Client: The target is a bacterial IS200/IS605 family transposase.

Target sequence: MSDSVYSEINFHITWHTKSNLPLIKPEIETKLFQFLKHKIIETSEVYFHAVGGIEDHIHLAVSVPPSLLMSEWIGQLKGGSSYHINQTSNHKLLQWQRGYGIVSFGTKDLQWVINYVLN

Starting minibinder: DDEIIDYPVENVSGLFLRIFPEDGDPDLPLDEFPLVEVVLPNSPDTIFAWYDDDLPDPVLLVRYDPETKILRVRLKNPDPGFRVRVELAR

Structure prediction before any mutation:
């Protein structure tokens, strides 16, 4: 272990479907959440805690290293997930609205945020 | 320059922010700006930040202070005429 910097950076991240349309139907929801979870777990030093949402938005709870380029990473999650879902159809089943929201929270609040994301 | 808008808000457990162009919320098509759902625990240390895609700086910051009961919305370098309407979640 050669990490000389201690850091706890926890984020609750959310973004919405295009025009808040109810695009996240049950049939694609499982694939979407599995894709996001797997993509997040592949990212070095990022810890996945939860994914949730309803038909027009998603929520993520993660812990991230201070070196992560958040805008690029979230862009990859958004772009990758919509591409993944749409590969099986001649129509765009899923489109994301521009932008995303982040709330930082302390580790003492992790359980609360996980419960929020899952409900 | 940044714009700051303060709202007096009693007891908040969640907040929807809907961002609209100017006073016009005319027959809003669903392709307007998104609703922003903010989790606001009773702690002034919690800050919600909304970002435009691929940009490193936030466009919107939201904070609720439970002692003053002020919800502060800070718009970072908004376009002229851009306005925000706040809708509280239940």
């Amino acid at each position: 272990m050669s990490d000389s910097v201690y850091s706890e950076i926890n984020f609750h991240i959310t973004w919405h479907t295009k025009s808040n349309l109810p695009l996240i139907k049950p049939e694609i929801e499982t694939k979407l959440f599995q894709f996001l979870k797997h993509k997040i777990i592949e990212t070095s030093e990022v810890y996945f805690h939860a994914v949730g949402g309803i038909e027009d938005h998603i929520h993520l709870a993660v812990s991230v290293p201070p070196s992560l380029l958040m805008s690029e990473w979230i862009g990859q999650l958004k772009g990758g997930s919509s591409y993944h879902i749409n590969q099986t159809s001649n129509h765009k089943l899923l489109q994301w609205q521009r932008g995303y929201g982040i709330v930082s929270f302390g580790t003492k609040d992790l359980q609360w945020v996980i419960n929020y994301v899952l409900n | 320059d940044d714009e700051i808008i303060d709202y007096p808000v009693e007891n908040v457990s969640g907040l929807f922010l809907r961002i609209f162009p100017e006073d016009g919320d005319p027959d809003l098509p669903l392709d307007e700006f998104p609703l922003v759902e903010v989790v606001l625990p009773n702690s002034p240390d919690t800050i919600f930040a909304w970002y435009d895609d691929d940009l490193p700086d936030p466009v919107l910051l939201v904070r609720y202070d439970p002692e003053t009961k002020i919800l502060r919305v800070r718009l970072k370098n908004p376009d002229p005429g851009f306005r925000v309407r706040v809708e509280l979640a239940r």

Consultant: Every structure here, and every verdict on whether an edit helps or harms binding, is computed rather than measured.

Client: The first trial makes V38L and N42G in a binder loop, where neither residue keeps steady contact with the target. How does it fare?

Consultant: It scores below the starting design, which remains the working design. No reliable binding pose emerges. Glycine may loosen the loop, but lost contacts offer no explanation.

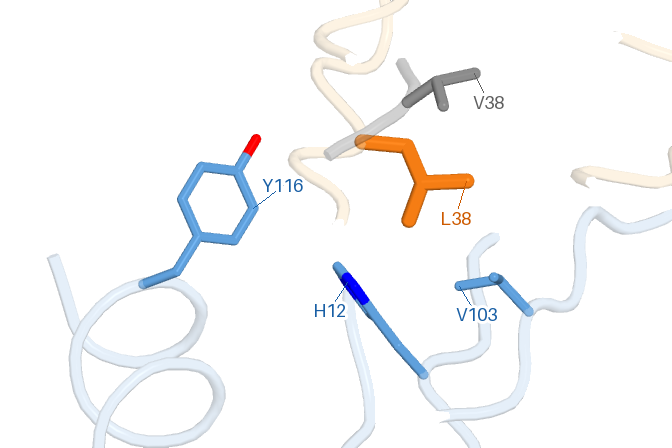
V38L near target His12, Val103 and Tyr116, with the old side chain gray, the new one orange and target residues blue. The close-ups each come from a single predicted structure, whose polar contacts are dashed; a bond that most other predictions lack is treated as absent in the text.

Client: What about F33E with D53S? Binder Phe33, on strand 3, grazes target Asn20. Loop residue Asp53 forms a salt bridge with target Lys78, packs against Arg98 and hydrogen-bonds to the Gly99 backbone.

Consultant: That scores far below the working design, with no dependable pose. Serine cannot form the salt bridge, though trading a ring for a charge at 33 could also matter.

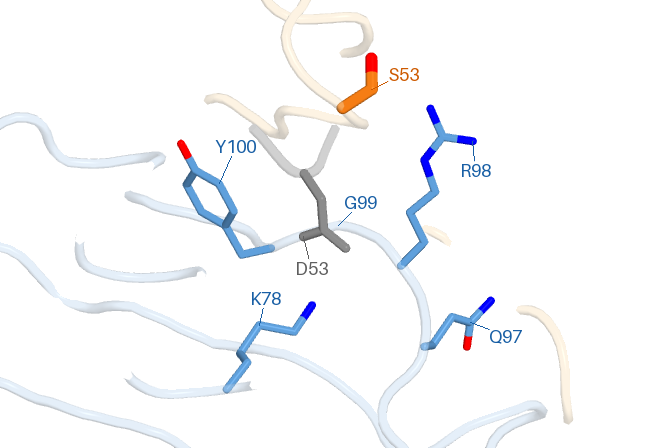
D53S with target Lys78, Arg98 and Gly99.

Client: Next are E37D and Y51F. The binder's loop residue Glu37 rests on target Tyr116. Its Tyr51, on strand 4, pairs backbones with target Tyr100 and packs against Tyr100 and Ile102.

Consultant: This scores far above the working design and replaces it. Asp37 hydrogen-bonds to target Tyr116, while Phe51 keeps the same contacts without a hydroxyl. The pose shifts: binder Leu30 gains a hydrogen bond to target Gln97, Asp31 and Glu32 gain bonds to target His16, and Trp50 leaves target Gly101. The added bonds may explain the gain, but neither edit can be credited alone.

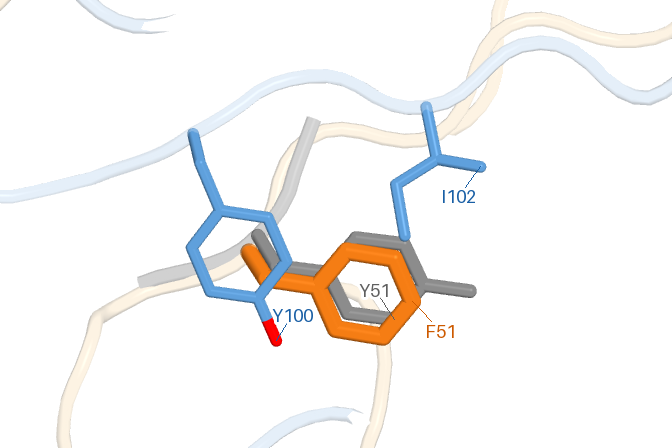
Y51F with target Tyr100 and Ile102.

Client: And I47V with F51L, both on strand 4? Binder Ile47 brushes target Ile102, Val103 and Ser104, while Phe51 lies against target Tyr100 and Ile102.

Consultant: The pair falls far below the working design, and its placement is uncertain. Both side chains shrink, possibly weakening the packing along the paired strands.

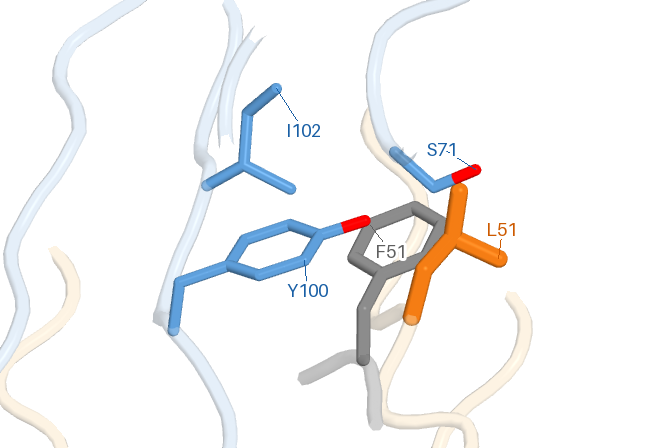
F51L with target Ser71, Tyr100 and Ile102.

Client: What does F33L do alone? Binder Phe33 now packs against target Thr14 and His16.

Consultant: It scores far below. Leu33 has no lasting target contact, the pose moves, and binder residues 30 to 32 lose their hydrogen bonds. The ring probably helps seat this stretch.

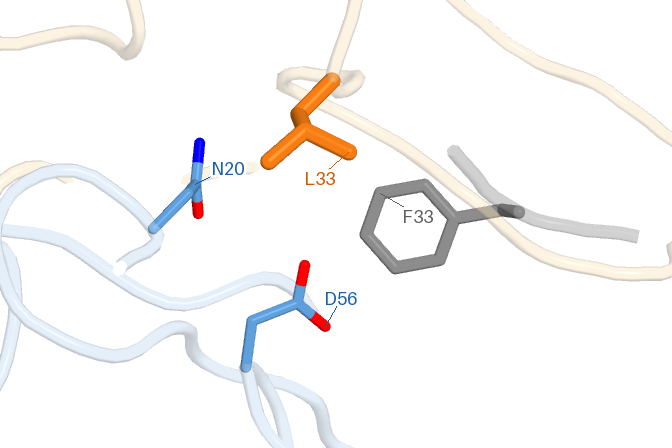
F33L with target Asn20 and Asp56, the old binder laid onto the new pose.

Client: Consider the loop edits T46A and L55Q. Binder Thr46 skims target Val103, Ser104 and Phe105, and Leu55 skims target Ser71 and Tyr100.

Consultant: The result is far below the working design. The edited residues still touch only lightly, but the binder shifts. Its Leu35 bonds to target His16 and its Val39 meets target Trp112 and Tyr116, apparently too little to offset losing the bonds from residues 30 to 32.

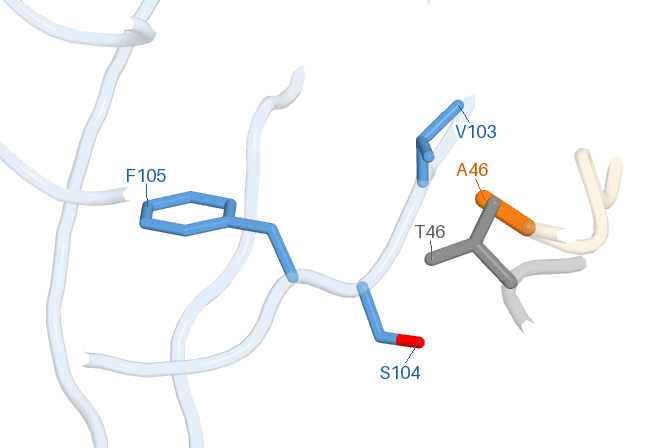
T46A with target Val103, Ser104 and Phe105.

Client: How about I47L and D52E? Binder Ile47 has only glancing contacts, while loop residue Asp52 packs against target Arg98 and forms a salt bridge with it.

Consultant: They score far below, leaving no trustworthy pose. Glutamate keeps the charge but may overreach, and leucine suits a strand less well than isoleucine.

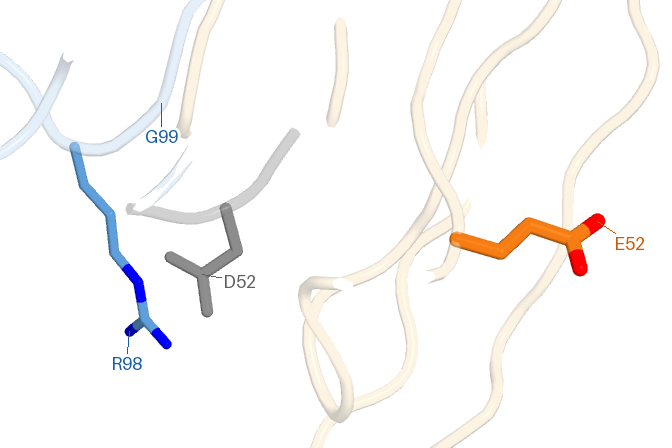
D52E with target Arg98 and Gly99, laid onto the earlier pose.

Client: Take E32P with D37T. The backbone of binder Glu32 hydrogen-bonds to target His16, and Asp37 bonds to target Tyr116.

Consultant: This lands far below the working design. In a shifted pose, Pro32 has no steady contact and Thr37 just grazes target His16. Binder Pro34 reaches target Gln97, but Leu30 and Asp31 lose their bonds and Phe33 leaves target Thr14. Proline, lacking a backbone NH, may disrupt strand 3.

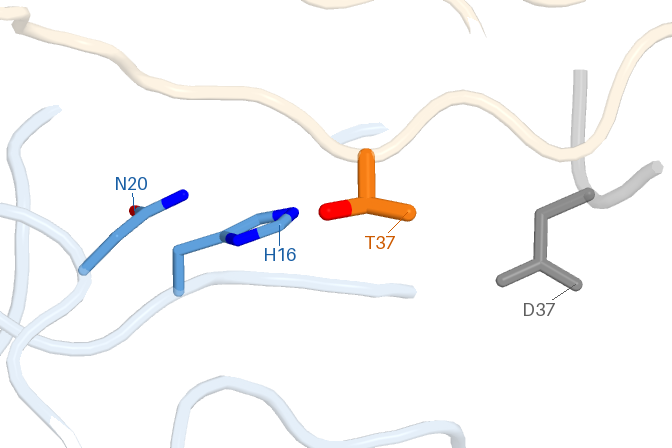
D37T with target His16 and Asn20, the old binder laid onto the new pose.

Client: What of E32Q with D52E, at the backbone bond to target His16 and the salt bridge to target Arg98?

Consultant: Far below again, with no settled pose. Glutamine could keep a backbone bond, so suspicion falls on D52E, though that edit is not isolated.

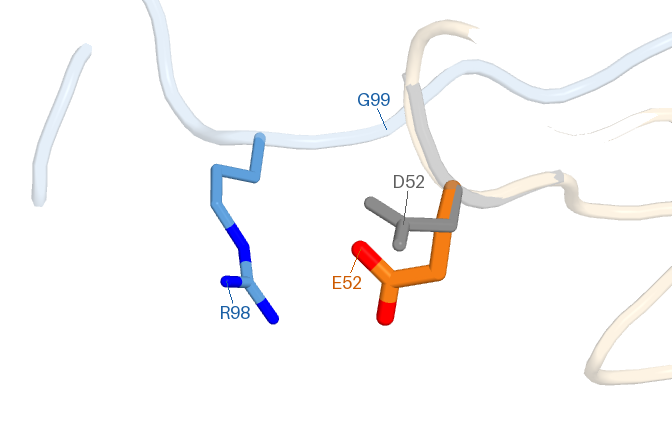
D52E with target Arg98 and Gly99.

Client: Suppose F33H replaces the binder ring lying on target Thr14 and His16.

Consultant: It scores far below and cannot be placed reliably. Since leucine also fares badly, this working design seems to need a ring that is both aromatic and nonpolar.

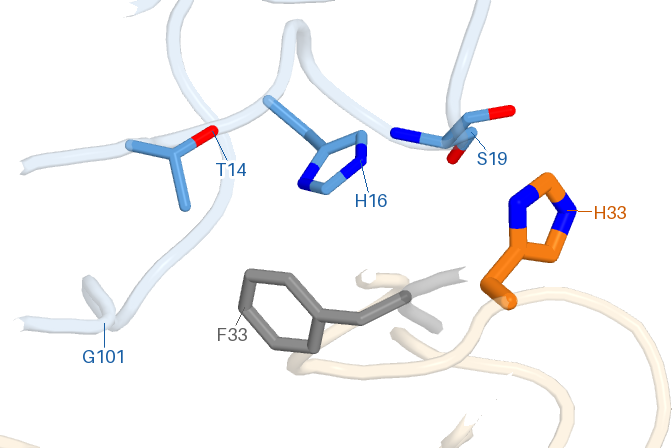
F33H with target Thr14 and His16, laid onto the earlier pose.

Client: And F51L by itself, where binder Phe51 packs against target Tyr100 and Ile102?

Consultant: That alone puts the design far below, without a credible pose. Leucine is hydrophobic too, so the broad, flat ring is probably what matters.

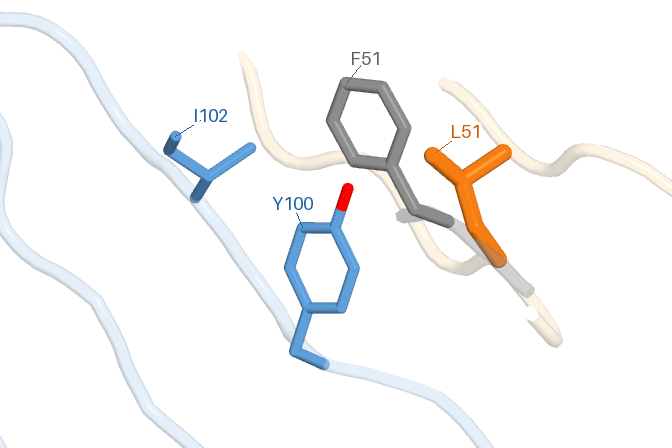
F51L with target Tyr100 and Ile102.

Client: Next come F48Y and D52W. Binder Phe48, on strand 4, covers target Gly101 and Val103, and Asp52 pairs with target Arg98.

Consultant: Together they score far below, and the pose is unresolved. Tryptophan removes the charge and adds bulk, making it the likelier cause.

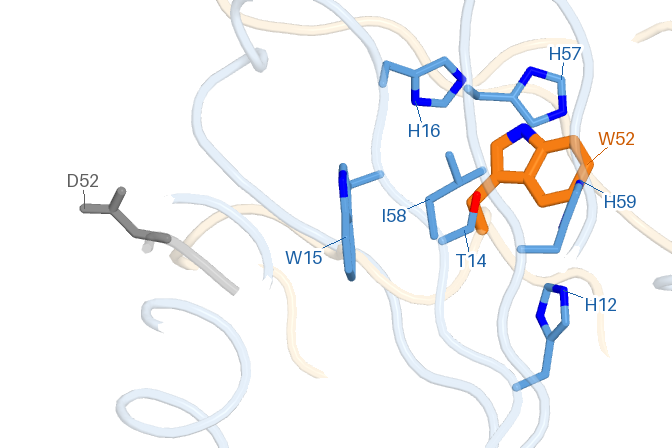
D52W with target His12, Thr14, His16 and His59, laid onto the earlier pose.

Client: What happens with L40M? This binder loop leucine packs against target His12, Trp112 and Tyr116.

Consultant: It scores above the working design and is carried forward. Met40 gives up target His12 but keeps Trp112 and Tyr116. Its flexible, unbranched chain may fit those helix rings better.

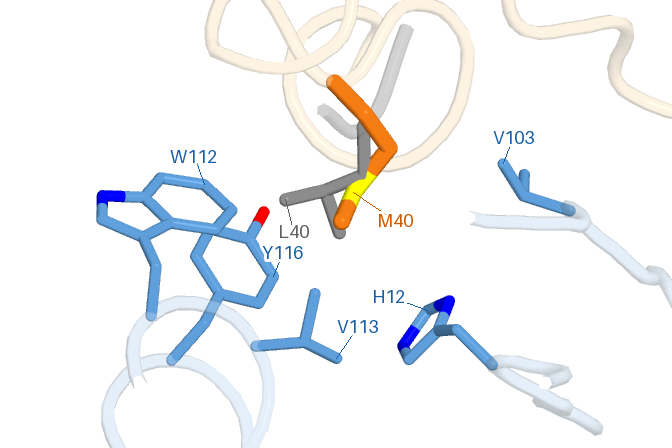
L40M with target His12, Trp112 and Tyr116.

Client: And A49I? Binder Ala49, on strand 4, pairs its backbone with target Ile102.

Consultant: That drops far below, with no convincing pose. A bulky, branched side chain may crowd the strand pairing or the binder's own fold.

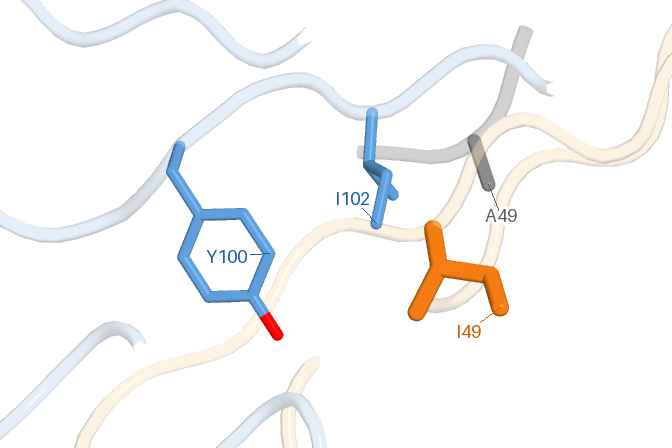
A49I with target Tyr100 and Ile102.

Client: Try S43A with D53N. Binder loop residue Ser43 grazes target Asp109. Asp53 packs against target Lys78 and Arg98, with a salt bridge to Lys78 and a bond to the Gly99 backbone.

Consultant: The score is far below the working design's. Ala43 packs against target Asp109 and Trp112. Asn53 keeps the Gly99 bond and touches target Tyr100 instead of Arg98, but holds Lys78 by a hydrogen bond rather than a salt bridge. As with serine, the missing charge is a plausible cause.

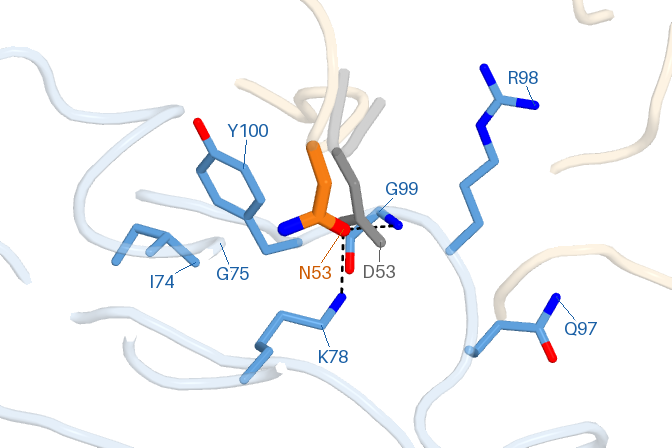
D53N with target Lys78, Arg98, Gly99 and Tyr100.

Client: What about F48Y with L55D? Binder Phe48 sits on target Gly101 and Val103, and Leu55 lightly touches target Ser71 and Tyr100.

Consultant: This scores above and becomes the working design. Both positions keep their contacts. Binder Asn42 gains packing on target Lys108 and hydrogen bonds to Asp109, while Leu30 loses its bond and Phe33 its packing. The loop's new grip may outweigh those losses, though how the edits produce it is unclear.

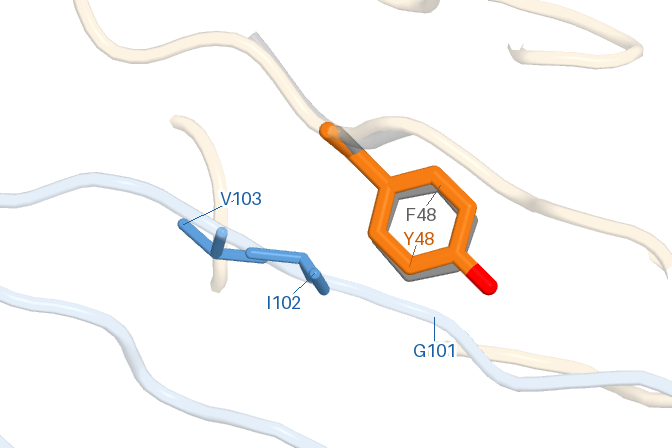
F48Y with target Gly101, Ile102 and Val103.

Client: And Y48H with D55E? Binder Tyr48 covers target Gly101 and Val103, while Asp55 skims target Ser71 and Tyr100.

Consultant: They come out far below, lacking a reliable pose. Histidine's smaller, polar ring may cover that nonpolar patch poorly, though D55E could contribute.

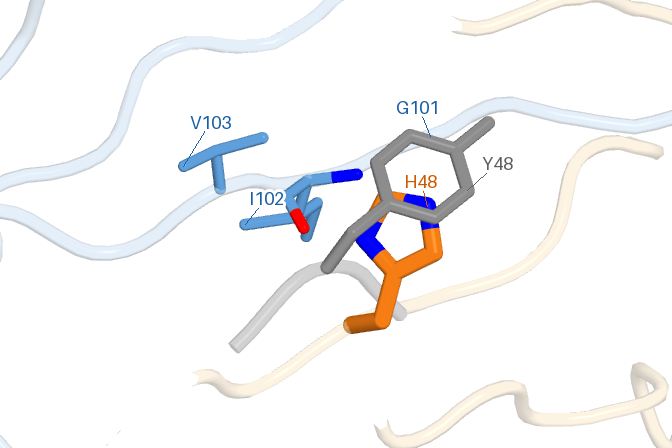
Y48H with target Gly101, Ile102 and Val103, laid onto the earlier pose.

Client: How do D31Q and D37E fare? Binder Asp31, on strand 3, packs against and hydrogen-bonds to target His16. Asp37 does both with target Tyr116.

Consultant: They score above the working design, and both stay. Gln31 bonds to target Thr14 while still resting on His16. Glu37 keeps its Tyr116 contacts and adds packing on target His12. Longer reach may help at either position. Restoring Glu37 also hints that Y51F drove the earlier gain, although the surroundings have changed.

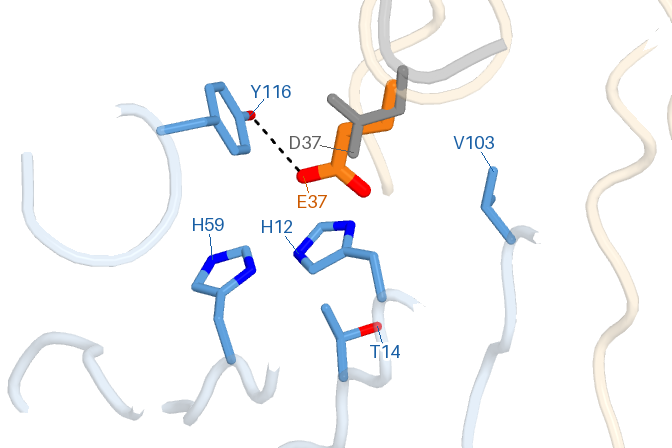
D37E with target His12, Thr14 and Tyr116.

Client: Which design is best overall?

Consultant: This one, which carries D31Q, L40M, F48Y, Y51F and L55D. It scores far above the start, with a confidently predicted interface.

Final sequence: DDEIIDYPVENVSGLFLRIFPEDGDPDLPLQEFPLVEVVMPNSPDTIYAWFDDDDPDPVLLVRYDPETKILRVRLKNPDPGFRVRVELAR

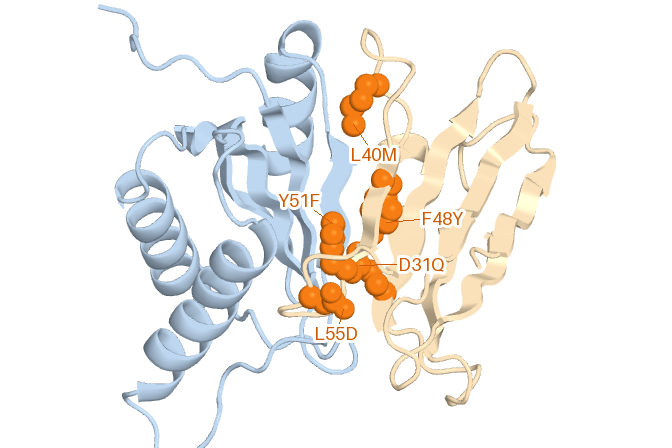
The final complex, with the target pale blue, the binder pale orange and side chains that differ from the start as orange spheres.

Client: What does this target want from a binder?

Consultant: The predictions favor a strand that pairs backbones with target Tyr100 and Ile102, with a small alanine at binder position 49 and large aromatics at 48, 50 and 51. They favor aspartates at 52 and 53 facing target Arg98 and Lys78, though those positions changed only in paired edits.

At the target's helix, they favor binder Met40 against Trp112, with Asn42 and Ser43 hydrogen-bonding to target Asp109. Long polar side chains at binder positions 31 and 37 reach target Thr14 and Tyr116.

The clearest things to avoid are leucine at 51, isoleucine at 49, and leucine or histidine at 33, even though binder Phe33 later loses its packing on the target. Paired edits also argue against removing either aspartate's charge, lengthening Asp52, or placing proline at 32 or histidine at 48.